Side-chain swaps in a minibinder against archaeal ribosomal protein S9

An isoleucine on a helix of the archaeal 30S ribosomal protein S9 lies at the heart of the site considered here, among leucines, a methionine, a tyrosine and several charged residues. The design directed at it is a 71-residue minibinder. All structures and effects on binding described below are computed, and none has been measured.

Target sequence: MTNKKTINTSGKRKQAIARASLKAGKGTVTINNISIDVYSPEMAKLRIQEPLILAGARAKGVNVRIKVRGGGVTGQADAVRLALAKALAEHDNTLKQVFLDYDRQLLVADVRRKESSKPNSHGQARAKRQKSYR

Starting binder sequence: SEFGPLTMRLIRYILRQARKHPEFAGMREAEFSDADLERVAELLGLDELPGNIGQDFLRIMKREMRKVRNQ

Predicted starting complex, target first:
């Protein structure tokens, strides 16, 4: 196989936005050009590593470069985790069910509740948004 | 501390996958010794993960499951 294929995904959590670029490779994962192996703090690192641990051997055949910006430490970790899981699931579709069975938030960004109201039928009533922190 | 419950979620998932294999079928969480956890990591290919991911996670599993056994 000589066809180079790049999978691009994104993840967003609070103010943090991550973009993952996945290609065939040898299992390298970097975040802002730094290896995941030295990512800090340790608890954020473990959270980001969850999709890789769940993927197991299926993670060995890819390299993933992740750029993340904005937000705080927790938001960035969750954004990266989401972008990474989406990239892995797109690369190997069997991972989609694994991730959903483990934690649906690996593939779904935020749980948001939107009121589906028709403002014209109530005059000028504004739709109320409900945010669910997850 | 705050990541304790999240860490246990991942460990429980890994043990559940191990229990799909005849070697570990039917084992309860408190029955996994350190040697069993080493075998689980080998069986599930965690020691083949790139970098230090697998070894760090195995160390965490042993620590947390010792707590479970000693409760």
């Amino acid at each position: 196989m000589t066809n180079k294929k790049t999978i691009n995904t994104s993840g967003k959590r609070k103010q943090a936005i991550a973009r993952a670029s996945l290609k065939a490779g040898k299992g390298t994962v970097t975040i802002n050009n730094i290896s995941i192996d030295v990512y800090s703090p340790e608890m954020a690192k473990l959270r980001i590593q969850e999709p890789l641990i769940l993927a197991g051997a299926r993670a060995k055949g890819v390299n993933v470069r992740i750029k993340v910006r904005g937000g705080g430490v927790t938001g960035q970790a969750d954004a990266v985790r989401l972008a990474l899981a989406k990239a892995l699931a797109e690369h190997d579709n069997t991972l989609k069910q694994v991730f959903l069975d483990y934690d649906r938030q690996l593939l779904v960004a935020d749980v948001r509740r939107k009121e589906s109201s028709k403002p014209n039928s109530h005059g000028q009533a504004r739709a109320k948004r409900q945010k669910s922190y997850r | 501390s705050e990541f304790g419950p999240l860490t246990m979620r991942l460990i429980r998932y890994i043990l559940r996958q191990a229990r799909k294999h005849p070697e570990f079928a039917g084992m309860r969480e408190a029955e996994f010794s350190d040697a069993d956890l080493e075998r689980v990591a080998e069986l599930l290919g965690l020691d083949e993960l790139p970098g230090n991911i697998g070894q760090d996670f195995l160390r965490i599993m042993k620590r947390e499951m010792r707590k479970v056994r000693n409760q």

In the starting model, this isoleucine, target Ile53, meets binder Leu10 from helix 1, Leu46 and Leu49 from a loop, and Phe57 and the binder's own Ile53 from helix 3. Binder helix 1 also reaches target Met43 and Tyr102. Each variant is made from the running best, initially the starting design, and compared with it.

(1) Tyr13→Ser, in binder helix 1, ranks better and becomes the running best. The tyrosine rests against target Leu54, Val98 and Tyr102, which serine only grazes. However, binder Ile14 now reaches target Ile53, and binder Gln17 forms hydrogen bonds to target Arg58 and the Leu54 backbone. Removing the ring may let the helix settle more favorably, outweighing the loss of binder Arg9's salt bridge to target Asp103 and binder Pro50's contact with target Gly27.

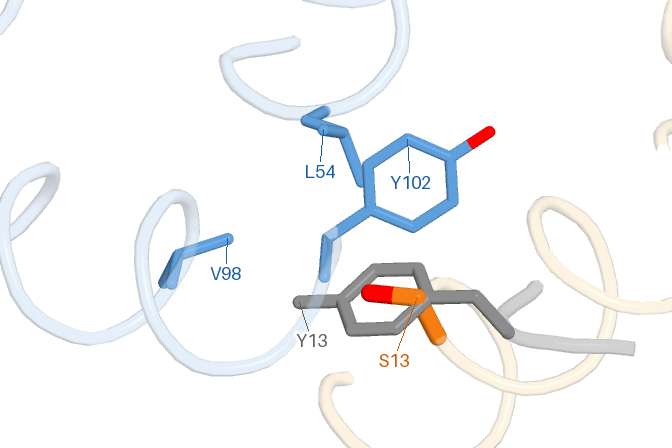
Binder Tyr13→Ser beside target Leu54, Val98 and Tyr102, with the old side chain in gray, the new one in orange and target residues in blue. In every panel, a dashed line is a polar contact in that particular model; the discussion ignores those that don't recur across predictions.

(2) Gly45→Phe, in the binder loop, is predicted to be strongly deleterious. Glycine lies lightly against target Gly56 and Ala57, while the phenyl ring merely brushes target Ile53. Helix 1 gains contacts near its start, but binder Gln17 loses its hydrogen bonds, suggesting that the bulky residue shifts the binder without finding a pocket of its own.

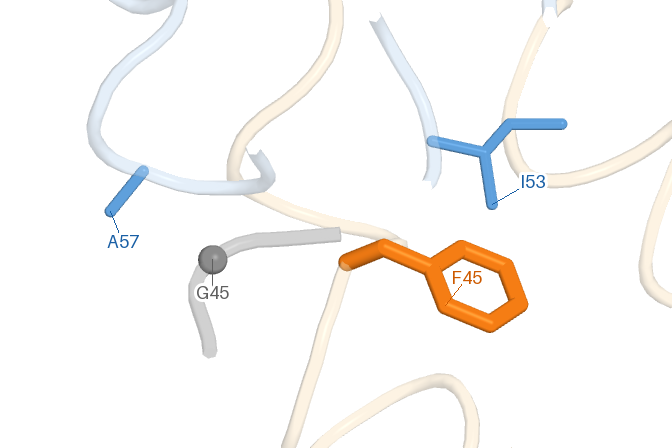
Binder Gly45→Phe with target Ile53 and Ala57.

(3) The loop swap Leu49→Glu ranks far worse. Leucine covers target Leu52, Ile53 and Gly56, whereas glutamate contacts target Lys60 instead. A carboxylate is costly to bury, and proximity to the lysine apparently cannot make up for leaving this nonpolar patch.

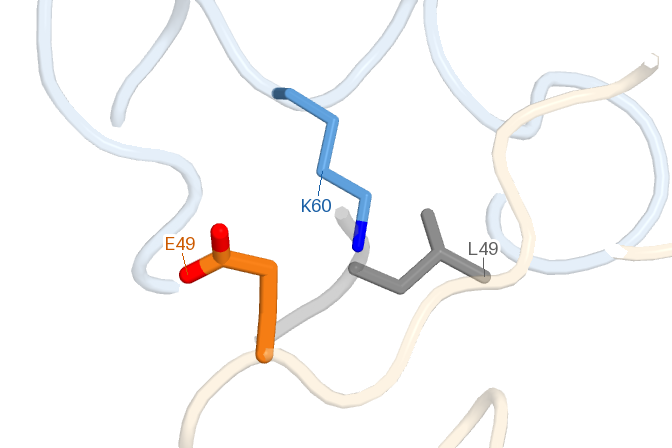
Binder Leu49→Glu near target Lys60, with the old binder superimposed on the new pose.

(4) At the same position, Leu49→Pro underperforms in silico by a wide margin. Proline keeps only a faint contact with target Gly56, and binder Gln17 loses its hydrogen bond to the target Leu54 backbone. Both replacements give up target Leu52 and Ile53, so the position probably needs leucine's reach as well as its nonpolar character.

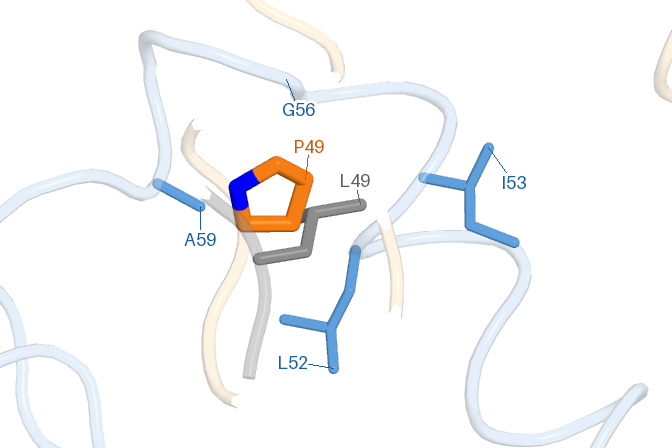
Binder Leu49→Pro with target Leu52, Ile53, Gly56 and Ala59.

(5) Met65→Arg, in binder helix 3, is expected to hurt severely. The methionine has no persistent contact with the target, and the variant cannot be placed on the target with confidence. Contacts do not explain this result, although the added charge might disturb the binder's own fold.

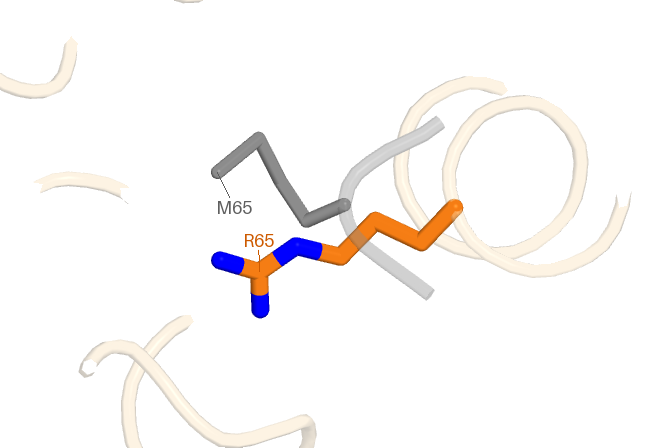
Binder Met65→Arg, with the variant superimposed on the earlier design's pose and no target residue near enough to draw.

(6) Phe57→Ile, also in helix 3, is predicted to destabilize the complex greatly. Both side chains contact target Ile53, and binder Arg9 even regains its salt bridge to target Asp103, so the contacts offer no clear cause. The broad aromatic ring may fill space that a smaller, branched side chain cannot.

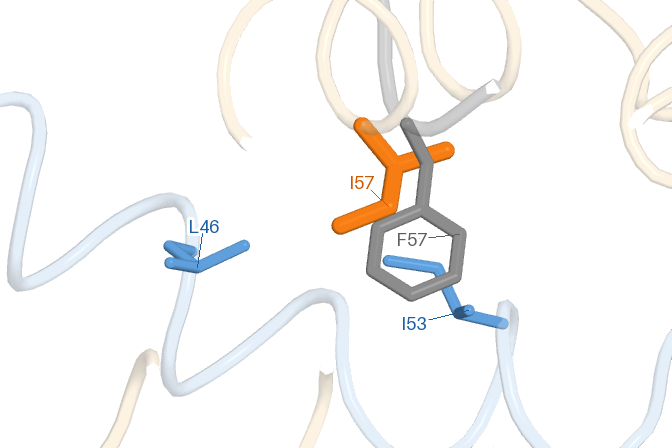
Binder Phe57→Ile beside target Leu46 and Ile53.

(7) In helix 1, Leu10→Val ranks worse. Leucine sits among target Ile53, Leu54 and Tyr102, and valine trades the Leu54 contact for Glu50. Binder Ile53 also parts from target Ile53, while binder Asp56 approaches the similarly charged target Asp37. The shorter side chain plausibly fills this hydrophobic hollow less well.

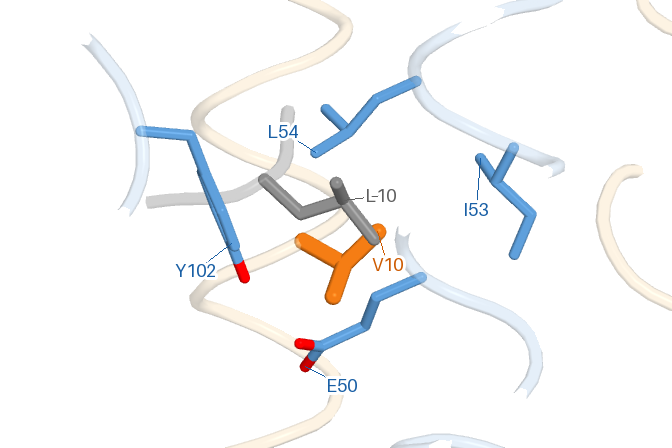
Binder Leu10→Val among target Glu50, Ile53, Leu54 and Tyr102.

(8) The charge reversal Glu48→Lys, in the loop, is predicted to be beneficial and is carried forward. Glutamate forms a salt bridge with target Lys60, and lysine stays in contact without that attraction. Binder Gln17 also loses its hydrogen bond to target Arg58. The benefit may arise elsewhere, since binder Leu10, Ser13 and Pro50 gain packing against target Glu50, Tyr102 and Gly27, respectively. Salt bridges exposed to water often contribute little, which could make this one easy to give up.

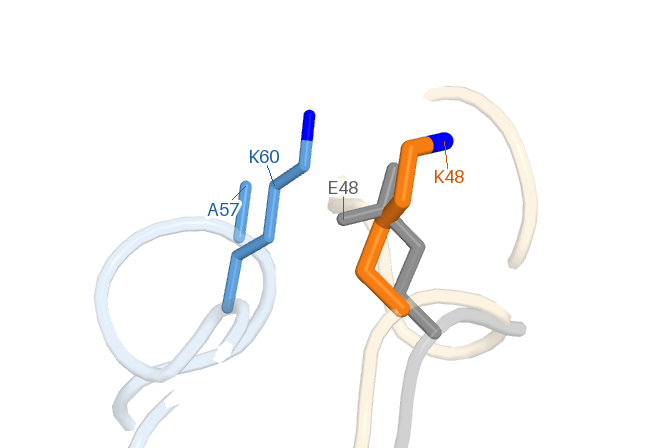
Binder Glu48→Lys with target Ala57 and Lys60.

(9) Thr7→Ala, in helix 1, outperforms the running best in silico and is retained. Either residue only skims target Leu46, but neighboring binder Leu6 now lies against target Met43 and Leu46, and the salt bridge from binder Arg9 to target Asp103 returns. Alanine is smaller and favors helices more than threonine does, which may help its neighbors seat themselves.

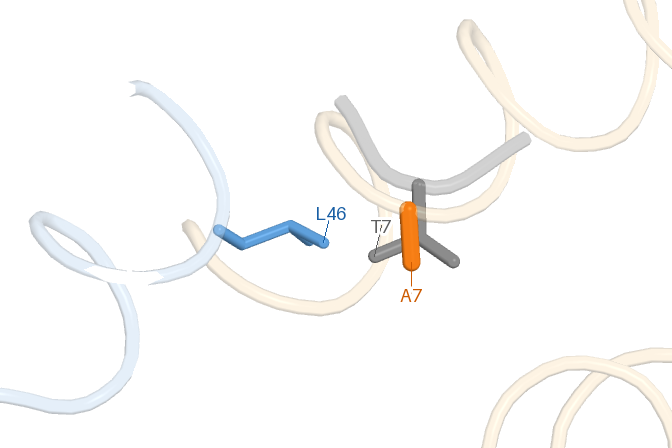
Binder Thr7→Ala next to target Leu46.

(10) Pro50→Trp, in the loop, is expected to hurt. Proline lies along target Gly27, Thr28 and Val29, of which the larger tryptophan keeps only Gly27. Binder Asn52 loses its backbone hydrogen bond to target Asp37, and binder Ile53 leaves target Ile36. The compact, rigid proline probably holds the approach to helix 3 in a suitable shape.

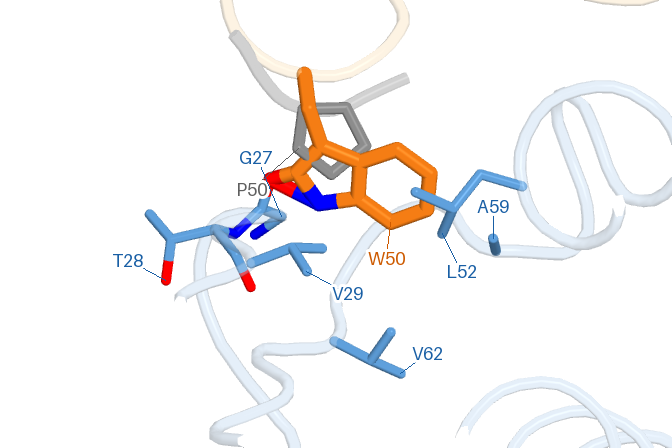
Binder Pro50→Trp with target Gly27, Thr28, Val29, Leu52, Ala59 and Val62.

(11) Leu6→Phe, in helix 1, is predicted to be neutral, and leucine stays. The ring preserves the contacts with target Met43, Leu46 and Arg47 and adds Glu50. Either hydrophobic side chain seems sufficient here, and the extra contact brings no evident advantage.

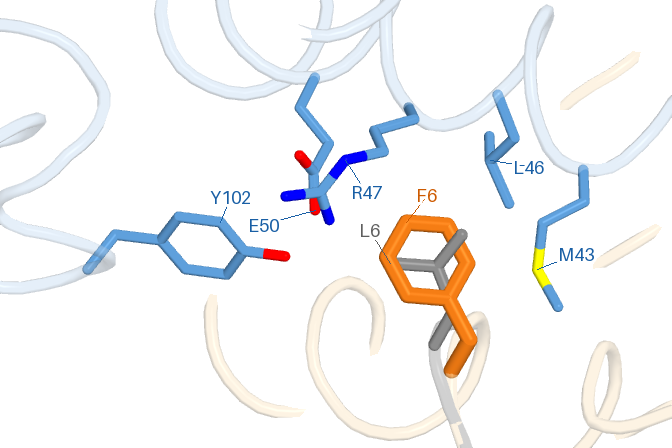
Binder Leu6→Phe with target Met43, Leu46, Arg47, Glu50 and Tyr102.

(12) Near the start of helix 1, Glu2→Ile ranks about the same, leaving the running best unchanged. Both residues lean on target Met43. Glutamate's methylene groups may already supply what nonpolar contact is useful at this end of the helix.

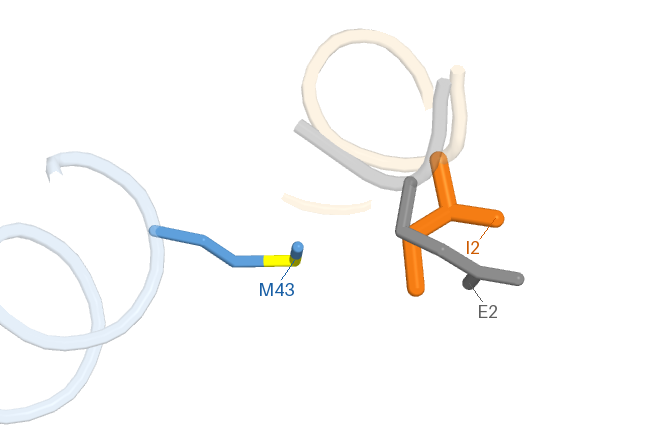
Binder Glu2→Ile beside target Met43.

(13) The adjacent swap Phe3→Asp is predicted to destabilize the complex. Phenylalanine spans target Glu42, Met43 and Leu46, while aspartate scarcely reaches Leu46. Farther away, binder Pro50, Asn52 and Ile53 lose packing against target Val29, Asp37 and Ile36, respectively. The ring thus appears to cover nonpolar surface and help steady the wider interface.

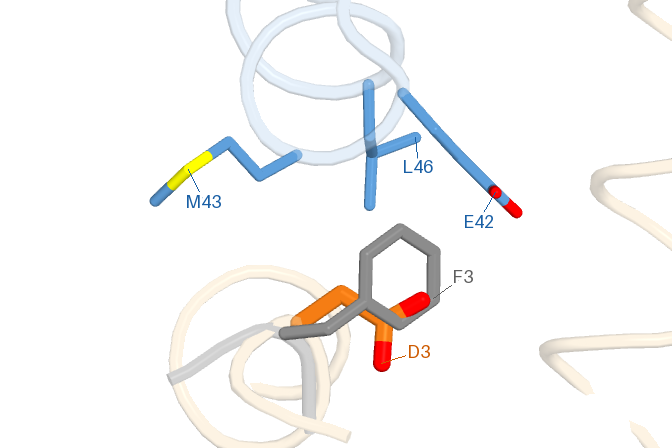
Binder Phe3→Asp with target Glu42, Met43 and Leu46.

(14) Phe3→Glu, which places a longer acid at the same position, underperforms in silico. The ring's packing gives way to a negative charge near target Glu42, and binder Phe57 loses touch with target Leu46. Repulsion may contribute, but because both acids rank worse, lost hydrophobic packing is the likelier shared cause.

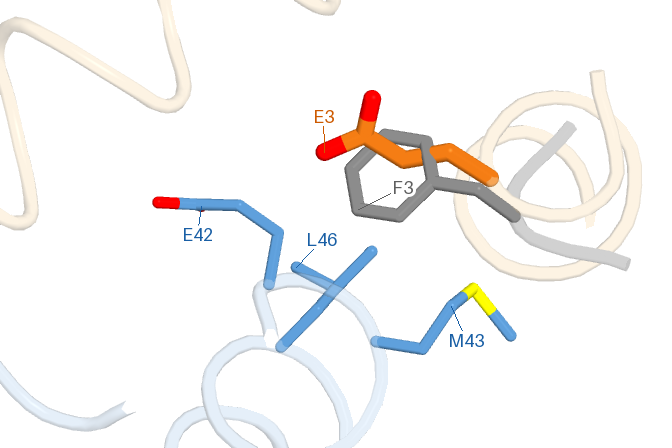
Binder Phe3→Glu with target Glu42, Met43 and Leu46.

(15) Leu10→Trp, in helix 1, ranks far worse. Leucine nestles among target Glu50, Ile53, Leu54 and Tyr102, whereas the tryptophan variant yields no reliable arrangement from which to read contacts. The indole is presumably too large. Taken with the valine variant, this suggests a hollow that closely matches leucine in size and shape.

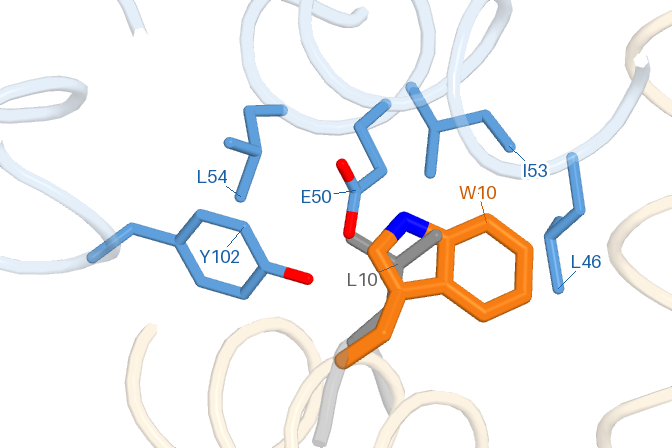
Binder Leu10→Trp, superimposed on the earlier design's pose, with target Leu46, Glu50, Ile53, Leu54 and Tyr102.

(16) Ser13→Ala, in helix 1, is expected neither to help nor to hurt, and serine is kept. Both residues sit against target Tyr102. The hydroxyl therefore seems dispensable, and serine's advantage over tyrosine probably reflects its small size.

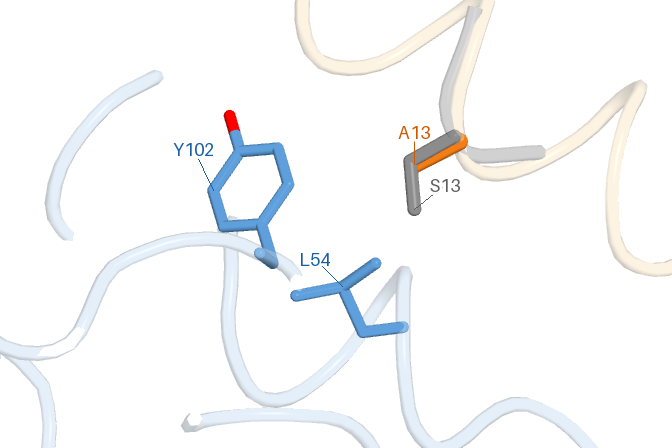
Binder Ser13→Ala beside target Leu54 and Tyr102.

The best design overall is variant 9, which combines Tyr13→Ser, Glu48→Lys and Thr7→Ala. It ranks far better than the starting design, and its interface is predicted with confidence.

Final binder sequence: SEFGPLAMRLIRSILRQARKHPEFAGMREAEFSDADLERVAELLGLDKLPGNIGQDFLRIMKREMRKVRNQ

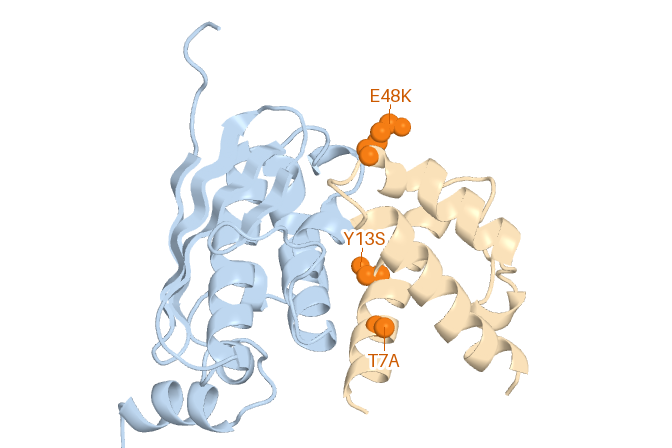
The whole final complex, with the target in pale blue, the binder in pale orange and side chains that differ from the start as orange spheres.

The predictions favor a binder that surrounds target Ile53 and the nearby leucines with well-fitted hydrophobic side chains. On the binder, these are leucines at positions 10 and 49 and phenylalanine at 57, supported in the model by Ile14, Leu46 and Ile53. Binder Phe3 extends this surface over target Met43 and Leu46, helped by leucine or phenylalanine at position 6, and binder Pro50 fits against target Gly27 to Val29. Polar contacts, not tested directly, link binder Arg9 to target Asp103 and the Tyr102 backbone, binder Gln17 to the target Leu54 backbone, and the backbones of binder Leu44 and Asn52 to target Ala57 and Asp37.

Beside these anchors, the predictions prefer small binder residues, with alanine at 7 and serine or alanine at 13. Lysine is preferred to glutamate at 48, while position 2 accepts glutamate or isoleucine. They disfavor acids at 3, valine or tryptophan at 10, a bulky ring at 13, 45 or 50, glutamate or proline at 49, isoleucine at 57, and arginine at 65, even though that position lies outside the modelled interface.